On the beta chain of mitochondrial propionyl-CoA carboxylase, an 89-residue helical minibinder covers a surface of helices and loops, where hydrophobic side chains mix with glycines, histidines and a few charged groups. The binder's first helix supplies most of the contacts, with its second helix alongside. All structures here are computed, so every effect on binding is a prediction rather than a measurement.

Target sequence: MGPCAGGAVYSPAMTDFIFMVDDTSYMFVTGPEVVRTVTNEDVTKEDLGGSSVHAGGTSGVAHGSYPNDVAAMRAVRTLLGYLPDSNDRSTLPVRPVTDDPDRVAPALDMLVPDDPNQPYDMRDVIREVIDHGSMFEIQPDHARNIVTAFGRMEGRTVGVVGNNPQTLAGCLDISSSEKAARFVRFCDAFSIPLVTFVDVPGFLPGTGQEHGGIIKNGAKLLFAYAEATVPKVTVIVRKAYGGAYDVMSSKHLRGDANYAWPGAEIAVMGARGAVEIIFRGDGENVEERAAEYVERFANPMVAAQRGYIDDVIEPRDTRRVVCDDLRLLRDKRMDVLPRKHSNIPL

Starting binder, the first baseline: SREGELKLLLASTQLSIFFELAEERGEDELMEVIIEANDKVYEYLDRSDEEIERLYQAVEEFVEEVYEAFENGEDTSEIVEDMRRRLRQ

Predicted structure:
């Protein structure tokens, strides 16, 4: 029997965040506290999770990289402002509301191009939805095809996940799936609600990816969302294709509220690949046929009719809708005890 | 059941990955049977756990065989035909 029950039993090996300082040392953060600071020379394989990695902000081990101890400690203080003292949701910090939860955000009507091949920065969408100035991105230099960030809505901490079309067209890969899964599980463990923004054309095929690795990491993300009991609100911004759509906090994973913008494309497989198989032998018209398929079958009104989303919302209303849902869902977990993780094999 | 539903969604995730790999390689017959398998996965979401388990095992065996064929530079034609038969039972 350990020395005491509850949150007093932390293992040093269960570090929540790792910050790199001056490329020479690491700062280990567990819960609300810095546990230890060690140099690169003293860092062991076990300290970094049992893999041999270079000490760097882009390696996937460090959650942030800072030029000196002062900058690192400033970042830690900022991070701790989003976190509870324990995994008890009654300690989740509440800040004064300085950004109107009913604010209409007209910029959202114009941030996402109509052309599905034209990139944009999902962080700009996120910034318009969450409380102004409240974004704190985790691992901003790693797996940039997905954004993981803390933010505030009505002064309350939220965890934000978003595909980022600026990088790899927003595809999921091994690194981004692992990054997102860890973040989702962290938020769930600390009773932090999740807001997910979807623009994902699929999994990244073939290029630098082990087939077994992408399957395992896609499953990790799927189960992280499926097992999370915190409020989950999802907004499909543009593309939501196939298995990548399924794992991104879809209604299939029992998301609490799922919305789409009017220009969203929600499909089982990518439109071009499906059209090429269906209309084999009509190769001159494949692009035109793909556009027809998208217009008729991938539009969000069809997805709403099938129960995949709860409503189609105007981009400018997204903040208001999400704030309303988070307010309504705030007490979701009060009567859900004692739920354990699923026994689904992995 | 919830467990069965999650198995089917995992199967769809695997099929989606292999669809992209088949497309990159120009494997048209493989792409076709993957679409057929995925359609069946979605049809089975409200089926019995026994039916779900059979489809899930068929999909898992299929993707393992395709993965091995890709790793070894082998032809997938028999794998495709075997899967077509399984999907039509």
């Amino acid at each position: 029997m350990g020395p005491c029950a509850g949150g007093a039993v932390y293992s040093p090996a269960m570090t929540d965040f790792i910050f790199m300082v001056d490329d020479t040392s690491y700062m280990f953060v567990t819960g609300p506290e810095v546990v230890r600071t060690v140099t690169n020379e003293d860092v062991t394989k076990e300290d970094l999770g049992g893999s041999s990695v270079h000490a760097g902000g882009t390696s996937g081990v460090a959650h942030g990289s800072y030029p000196n101890d002062v900058a690192a400690m400033r970042a830690v203080r900022t991070l701790l402002g989003y976190l509870p003292d324990s995994n008890d949701r009654s300690t989740l910090p509440v800040r004064p509301v300085t950004d109107d939860p009913d604010r209409v955000a007209p910029a959202l009507d114009m941030l996402v191009p109509d052309d599905p091949n034209q990139p944009y920065d999902m962080r700009d969408v996120i910034r318009e939805v969450i409380d102004h100035g409240s974004m704190f991105e985790i691992q901003p230099d790693h797996a940039r095809n997905i954004v993981t960030a803390f933010g505030r809505m009505e002064g309350r901490t939220v965890g934000v996940v978003g595909n980022n079309p600026q990088t790899l067209a927003g595809c999921l890969d091994i690194s981004s799936s692992e990054k997102a899964a860890r973040f989702v599980r962290f938020c769930d463990a600390f009773s932090i609600p999740l807001v997910t923004f979807v623009d994902v054309p699929g999994f990244l095929p073939g290029t630098g990816q082990e087939h077994g690795g992408i399957i395992k990491n896609g499953a990790k993300l799927l189960f992280a969302y499926a097992e999370a009991t915190v409020p989950k609100v999802t907004v499909i911004v543009r593309k939501a294709y196939g298995g990548a759509y399924d794992v991104m906090s879809s209604k299939h994973l029992r998301g609490d509220a799922n919305y789409a913008w009017p220009g969203a494309e929600i499909a089982v497989m990518g439109a071009r690949g499906a059209v090429e198989i269906i209309f084999r032998g009509d190769g001159e018209n494949v692009e035109e046929r793909a556009a027809e398929y998208v217009e008729r079958f991938a539009n969000p009104m069809v997805a709403a009719q099938r129960g995949y989303i709860d409503d189609v919302i105007e981009p400018r209303d997204t903040r208001r809708v999400v704030c309303d849902d988070l307010r309504l869902l705030r007490d979701k977990r009060m009567d859900v005890l004692p739920r354990k993780h699923s026994n689904i094999p992995l | 059941s919830r467990e069965g539903e999650l198995k089917l969604l995992l199967a769809s995730t695997q099929l989606s990955i292999f669809f992209e790999l088949a497309e990159e390689r120009g494997e048209d017959e493989l792409m076709e049977v993957i679409i057929e398998a995925n359609d069946k996965v979605y049809e089975y979401l409200d089926r019995s756990d026994e039916e779900i388990e059979r489809l899930y095992q068929a999909v898992e065996e299929f993707v393992e065989e395709v993965y091995e064929a890709f790793e070894n530079g082998e032809d997938t034609s028999e794998i495709v035909e075997d899967m077509r038969r399984r999907l039509r039972q």

## Design 1: R2Y and N38S

Is the R2Y and N38S variant expected to keep, gain or lose binding?

Prediction: It is likely to gain a great deal, and it becomes the baseline. On helix 1, binder R2 sits against the like-charged target R254. Tyrosine keeps that packing without the charge, and its hydrogen bond goes to the target backbone at A226 instead of L253. On helix 2, serine loosens the contact of position 38 with target M269. Relief of repulsion is a plausible cause, though neither swap is tested alone.

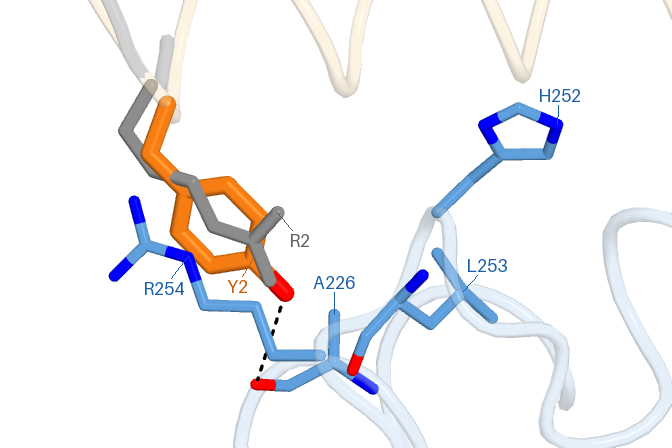
R2Y beside target A226, H252, L253 and R254, with the old side chain gray, the new one orange and target residues blue. Throughout, dashed lines are the polar contacts of just the one model drawn; the text goes by what most predictions agree on, which may be fewer bonds.

## Design 2: S38F

Would S38F be considered an affinity-maturing swap?

Prediction: No, it sharply erodes predicted affinity, and the baseline stays. Binder S38 only grazes target V268 and M269, and with phenylalanine the binder has no reliable modelled placement. The ring may be too bulky, but no contacts are available to confirm this.

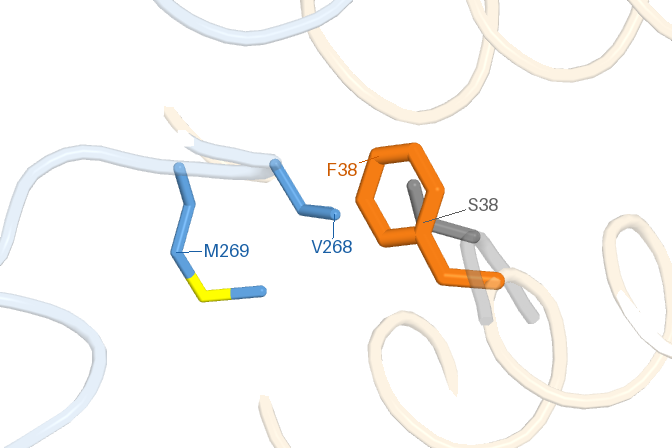
S38F beside target V268 and M269.

## Design 3: L21F

Would L21F disrupt binding to the target?

Prediction: Yes, modelled binding suffers, so leucine stays. On helix 1, L21 lightly brushes target G206 and I214, whereas phenylalanine rests against target H211. Elsewhere, binder Q14 and I17 gain contact with target I215, but I17 leaves target N217, binder F18 leaves target I214, and binder E29 loses its salt bridge to target R280. Accommodating the ring may cost more than it returns.

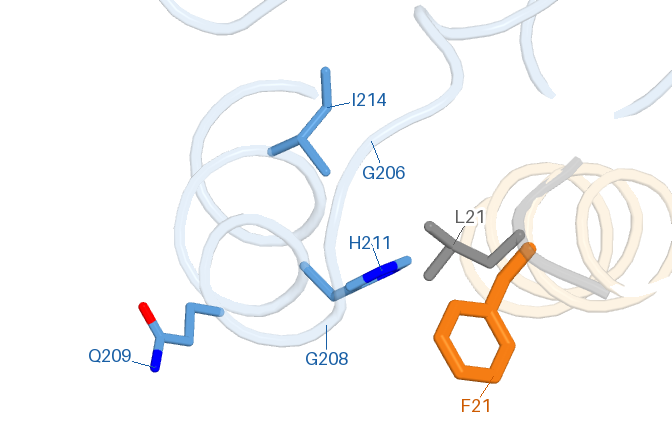
L21F near target G206, H211 and I214.

## Design 4: L9K and E71F

Do L9K and E71F make this a weaker binder?

Prediction: Yes, it is expected to be far weaker, and both swaps are dropped. Binder L9 lies against target D246, H252 and L253, while E71, on helix 3, has no lasting target contact. The variant cannot be placed with confidence. Burying a charge at position 9 is the likelier problem, although the pairing leaves that unproven.

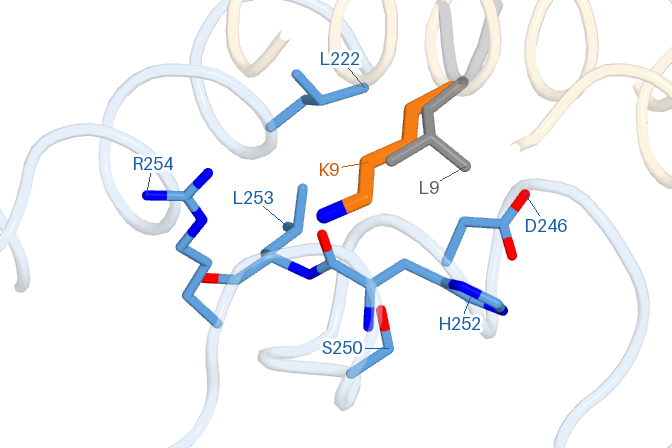
L9K, laid onto the earlier design's pose, near target L222, D246, H252 and L253.

## Design 5: T13V

Compared with the baseline, does T13V improve binding?

Prediction: Yes, computed binding improves, and the swap is carried forward. Midway along helix 1, threonine touches target F203. Valine keeps that contact and adds target G243, although binder F18 loses target I214. Replacing a hydroxyl with a methyl at nearly the same size probably suits this nonpolar spot.

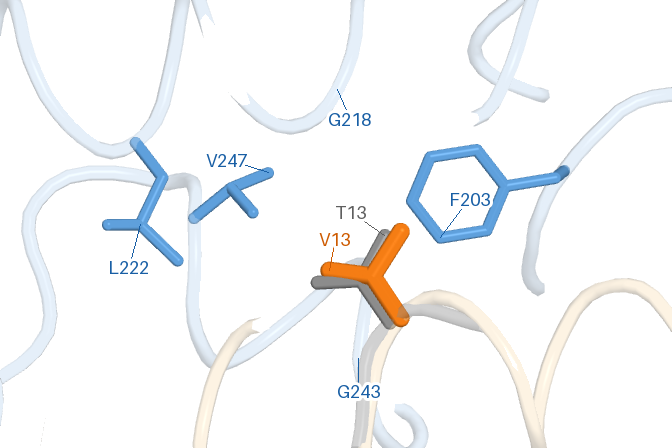
T13V among target F203, L222, G243 and V247.

## Design 6: E24I and S38I

Should the E24I and S38I variant keep, gain or lose binding?

Prediction: It is likely to lose binding, so neither swap stays. Binder position 24 meets target P205 with either side chain, and I38 presses on target V268 more than serine does. Other packing appears, but binder E5 loses its salt bridge to target R254. Bulk at position 38 may again be unwelcome, though E24I could share the blame.

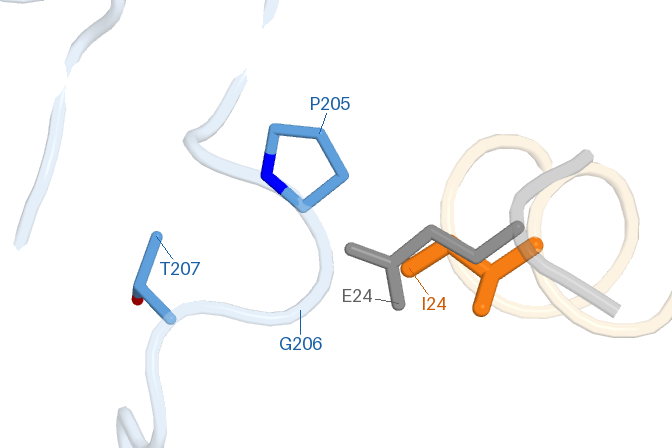
E24I beside target P205, G206 and T207.

## Design 7: D39I and Y67H

Would D39I with Y67H count as affinity-maturing?

Prediction: Yes, the pair raises predicted affinity and joins the baseline. On helix 2, position 39 only skims target V268 before and after. On helix 3, histidine makes less contact with target H211 than tyrosine does, while binder L21 now settles against H211. These small shifts do not clearly explain the gain.

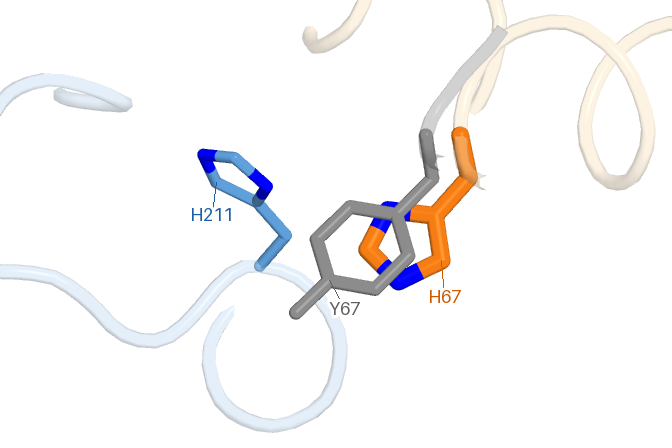
Y67H beside target H211.

## Design 8: Y2D and E20M

Would Y2D and E20M disrupt binding?

Prediction: Yes, binding is expected to suffer, and the baseline holds. Binder Y2, which in this baseline hydrogen-bonds to the backbone of target L253, gives way to an aspartate that forms a salt bridge with target R254. On helix 1, M20 keeps target P205 and adds F203. However, binder L6 loses target F223 and A226, and that lost packing may outweigh the new contacts.

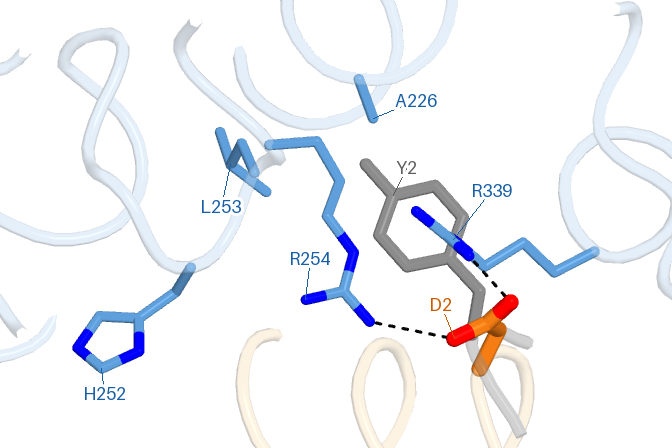
Y2D near target A226, L253, R254 and R339.

## Design 9: Y2I and L45F

Is the binder weaker with Y2I and L45F?

Prediction: Yes, it is modelled as weaker, so both are set aside. Binder I2 still leans on target R254 but lacks tyrosine's hydrogen bond. On helix 2, F45 makes poorer contact with target H252 than leucine does. Either loss could matter, even though binder L9 and L10 gain contact with target L222.

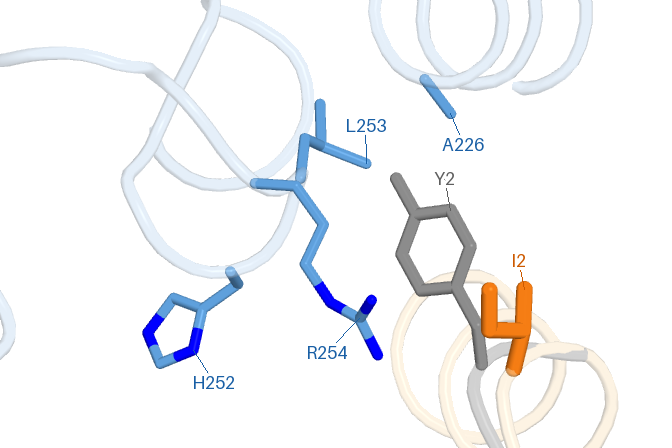
Y2I beside target A226, H252, L253 and R254.

## Design 10: Q14K and F18Y

Against the baseline, do Q14K and F18Y improve binding?

Prediction: No, predicted binding is on a par, and neither is kept. Lysine lies against target I215 as glutamine does, presumably through its carbon chain. Binder position 18, also on helix 1, stays at the fringe of the interface with either ring.

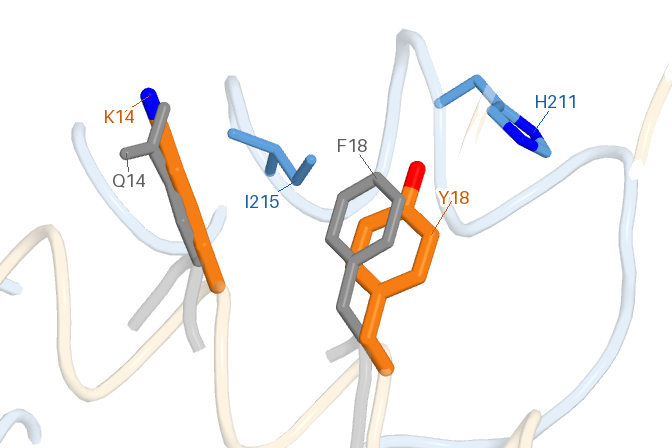
Q14K and F18Y near target H211 and I215.

## Design 11: E29Q

Is E29Q expected to keep, gain or lose binding?

Prediction: It is likely to keep it, leaving the baseline unchanged. In this background, neither side chain at this helix 2 position holds a persistent target contact, so removing the charge probably costs little.

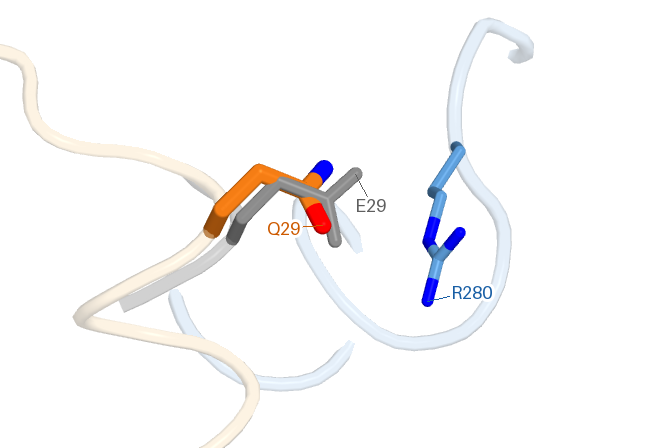
E29Q near target R280.

## Design 12: L9E and L10Y

Would L9E with L10Y mature affinity?

Prediction: No, computed affinity erodes greatly, and both leucines stay. Binder E9 still meets target D246 and H252 but puts a negative charge beside that aspartate. Binder Y10 keeps target A219 and trades F223 for I215 and L222. Repulsion and altered packing may both contribute.

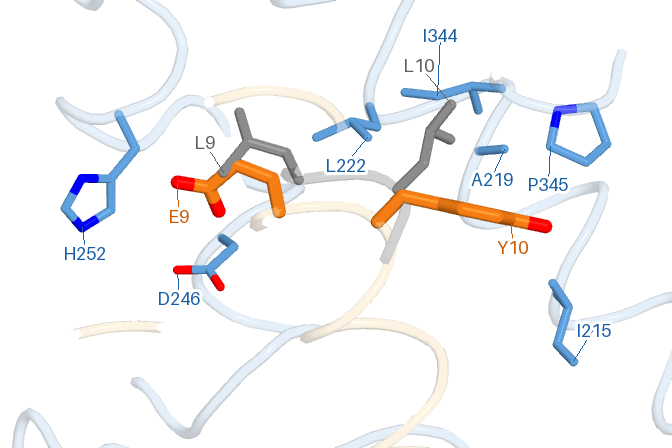
L9E and L10Y among target I215, A219, L222, D246 and H252.

## Design 13: I35M

Would I35M disrupt binding?

Prediction: No, modelled binding looks undisturbed, and the baseline retains isoleucine. On helix 2, methionine keeps target M269 and exchanges I277 for I278. One hydrophobic contact apparently substitutes for another.

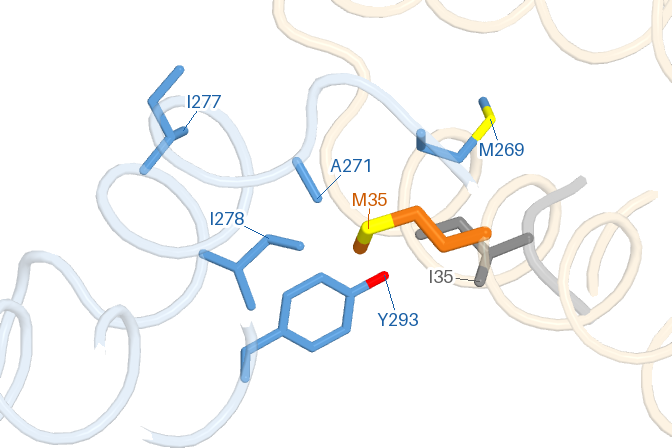
I35M near target M269, I277 and I278.

## Design 14: Y2W and L9R

Do Y2W and L9R give a weaker binder?

Prediction: Yes, a far weaker one is predicted, and neither swap is kept. Binder W2 rests on target A226 and R254 but loses the backbone hydrogen bond. Where leucine simply packs, binder R9 adds a salt bridge to target D246 and a hydrogen bond to H252. These may not repay the cost of burying a charge, although Y2W could also contribute.

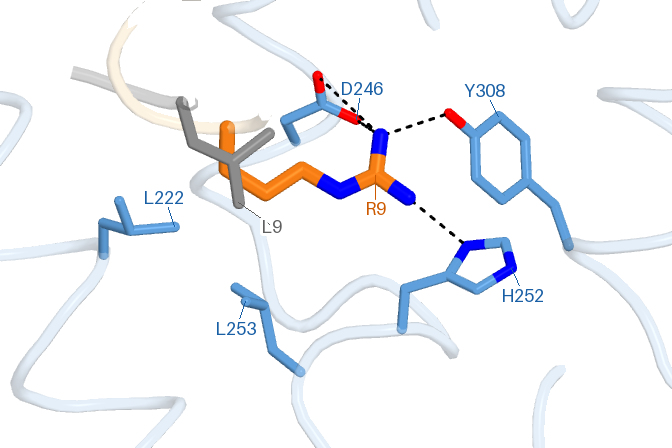
L9R among target L222, D246, H252 and Y308.

## What the target asks of a binder

The best design overall is Design 7, which carries R2Y, T13V, N38S, D39I and Y67H and is predicted to bind far better than the start.

Its sequence: SYEGELKLLLASVQLSIFFELAEERGEDELMEVIIEASIKVYEYLDRSDEEIERLYQAVEEFVEEVHEAFENGEDTSEIVEDMRRRLRQ

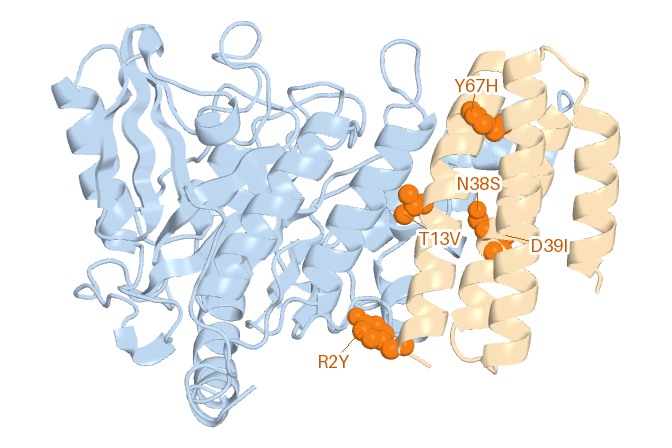
The whole final complex, with the target pale blue, the binder pale orange and side chains that differ from the start as orange spheres.

The predictions favor a largely nonpolar face on helix 1. Binder L6 and L10 cover target A219, F223 and A226, while binder V13 and I17 meet target F203. Valine is preferred to threonine at position 13, and leucine to phenylalanine at 21. On helix 2, either isoleucine or methionine at 35 serves against target M269.

Hydroxyl groups supply the modelled polar anchors. Binder S12 and Y42 bond to target D246, and binder S16 to the backbone of target G243, though none of these is varied. At position 2, the favored designs carry tyrosine, which both lies against target R254 and bonds to nearby backbone.

The predictions argue against bulk at binder position 38 and against either charge in place of L9, with the caution that every swap at position 9 comes paired with another.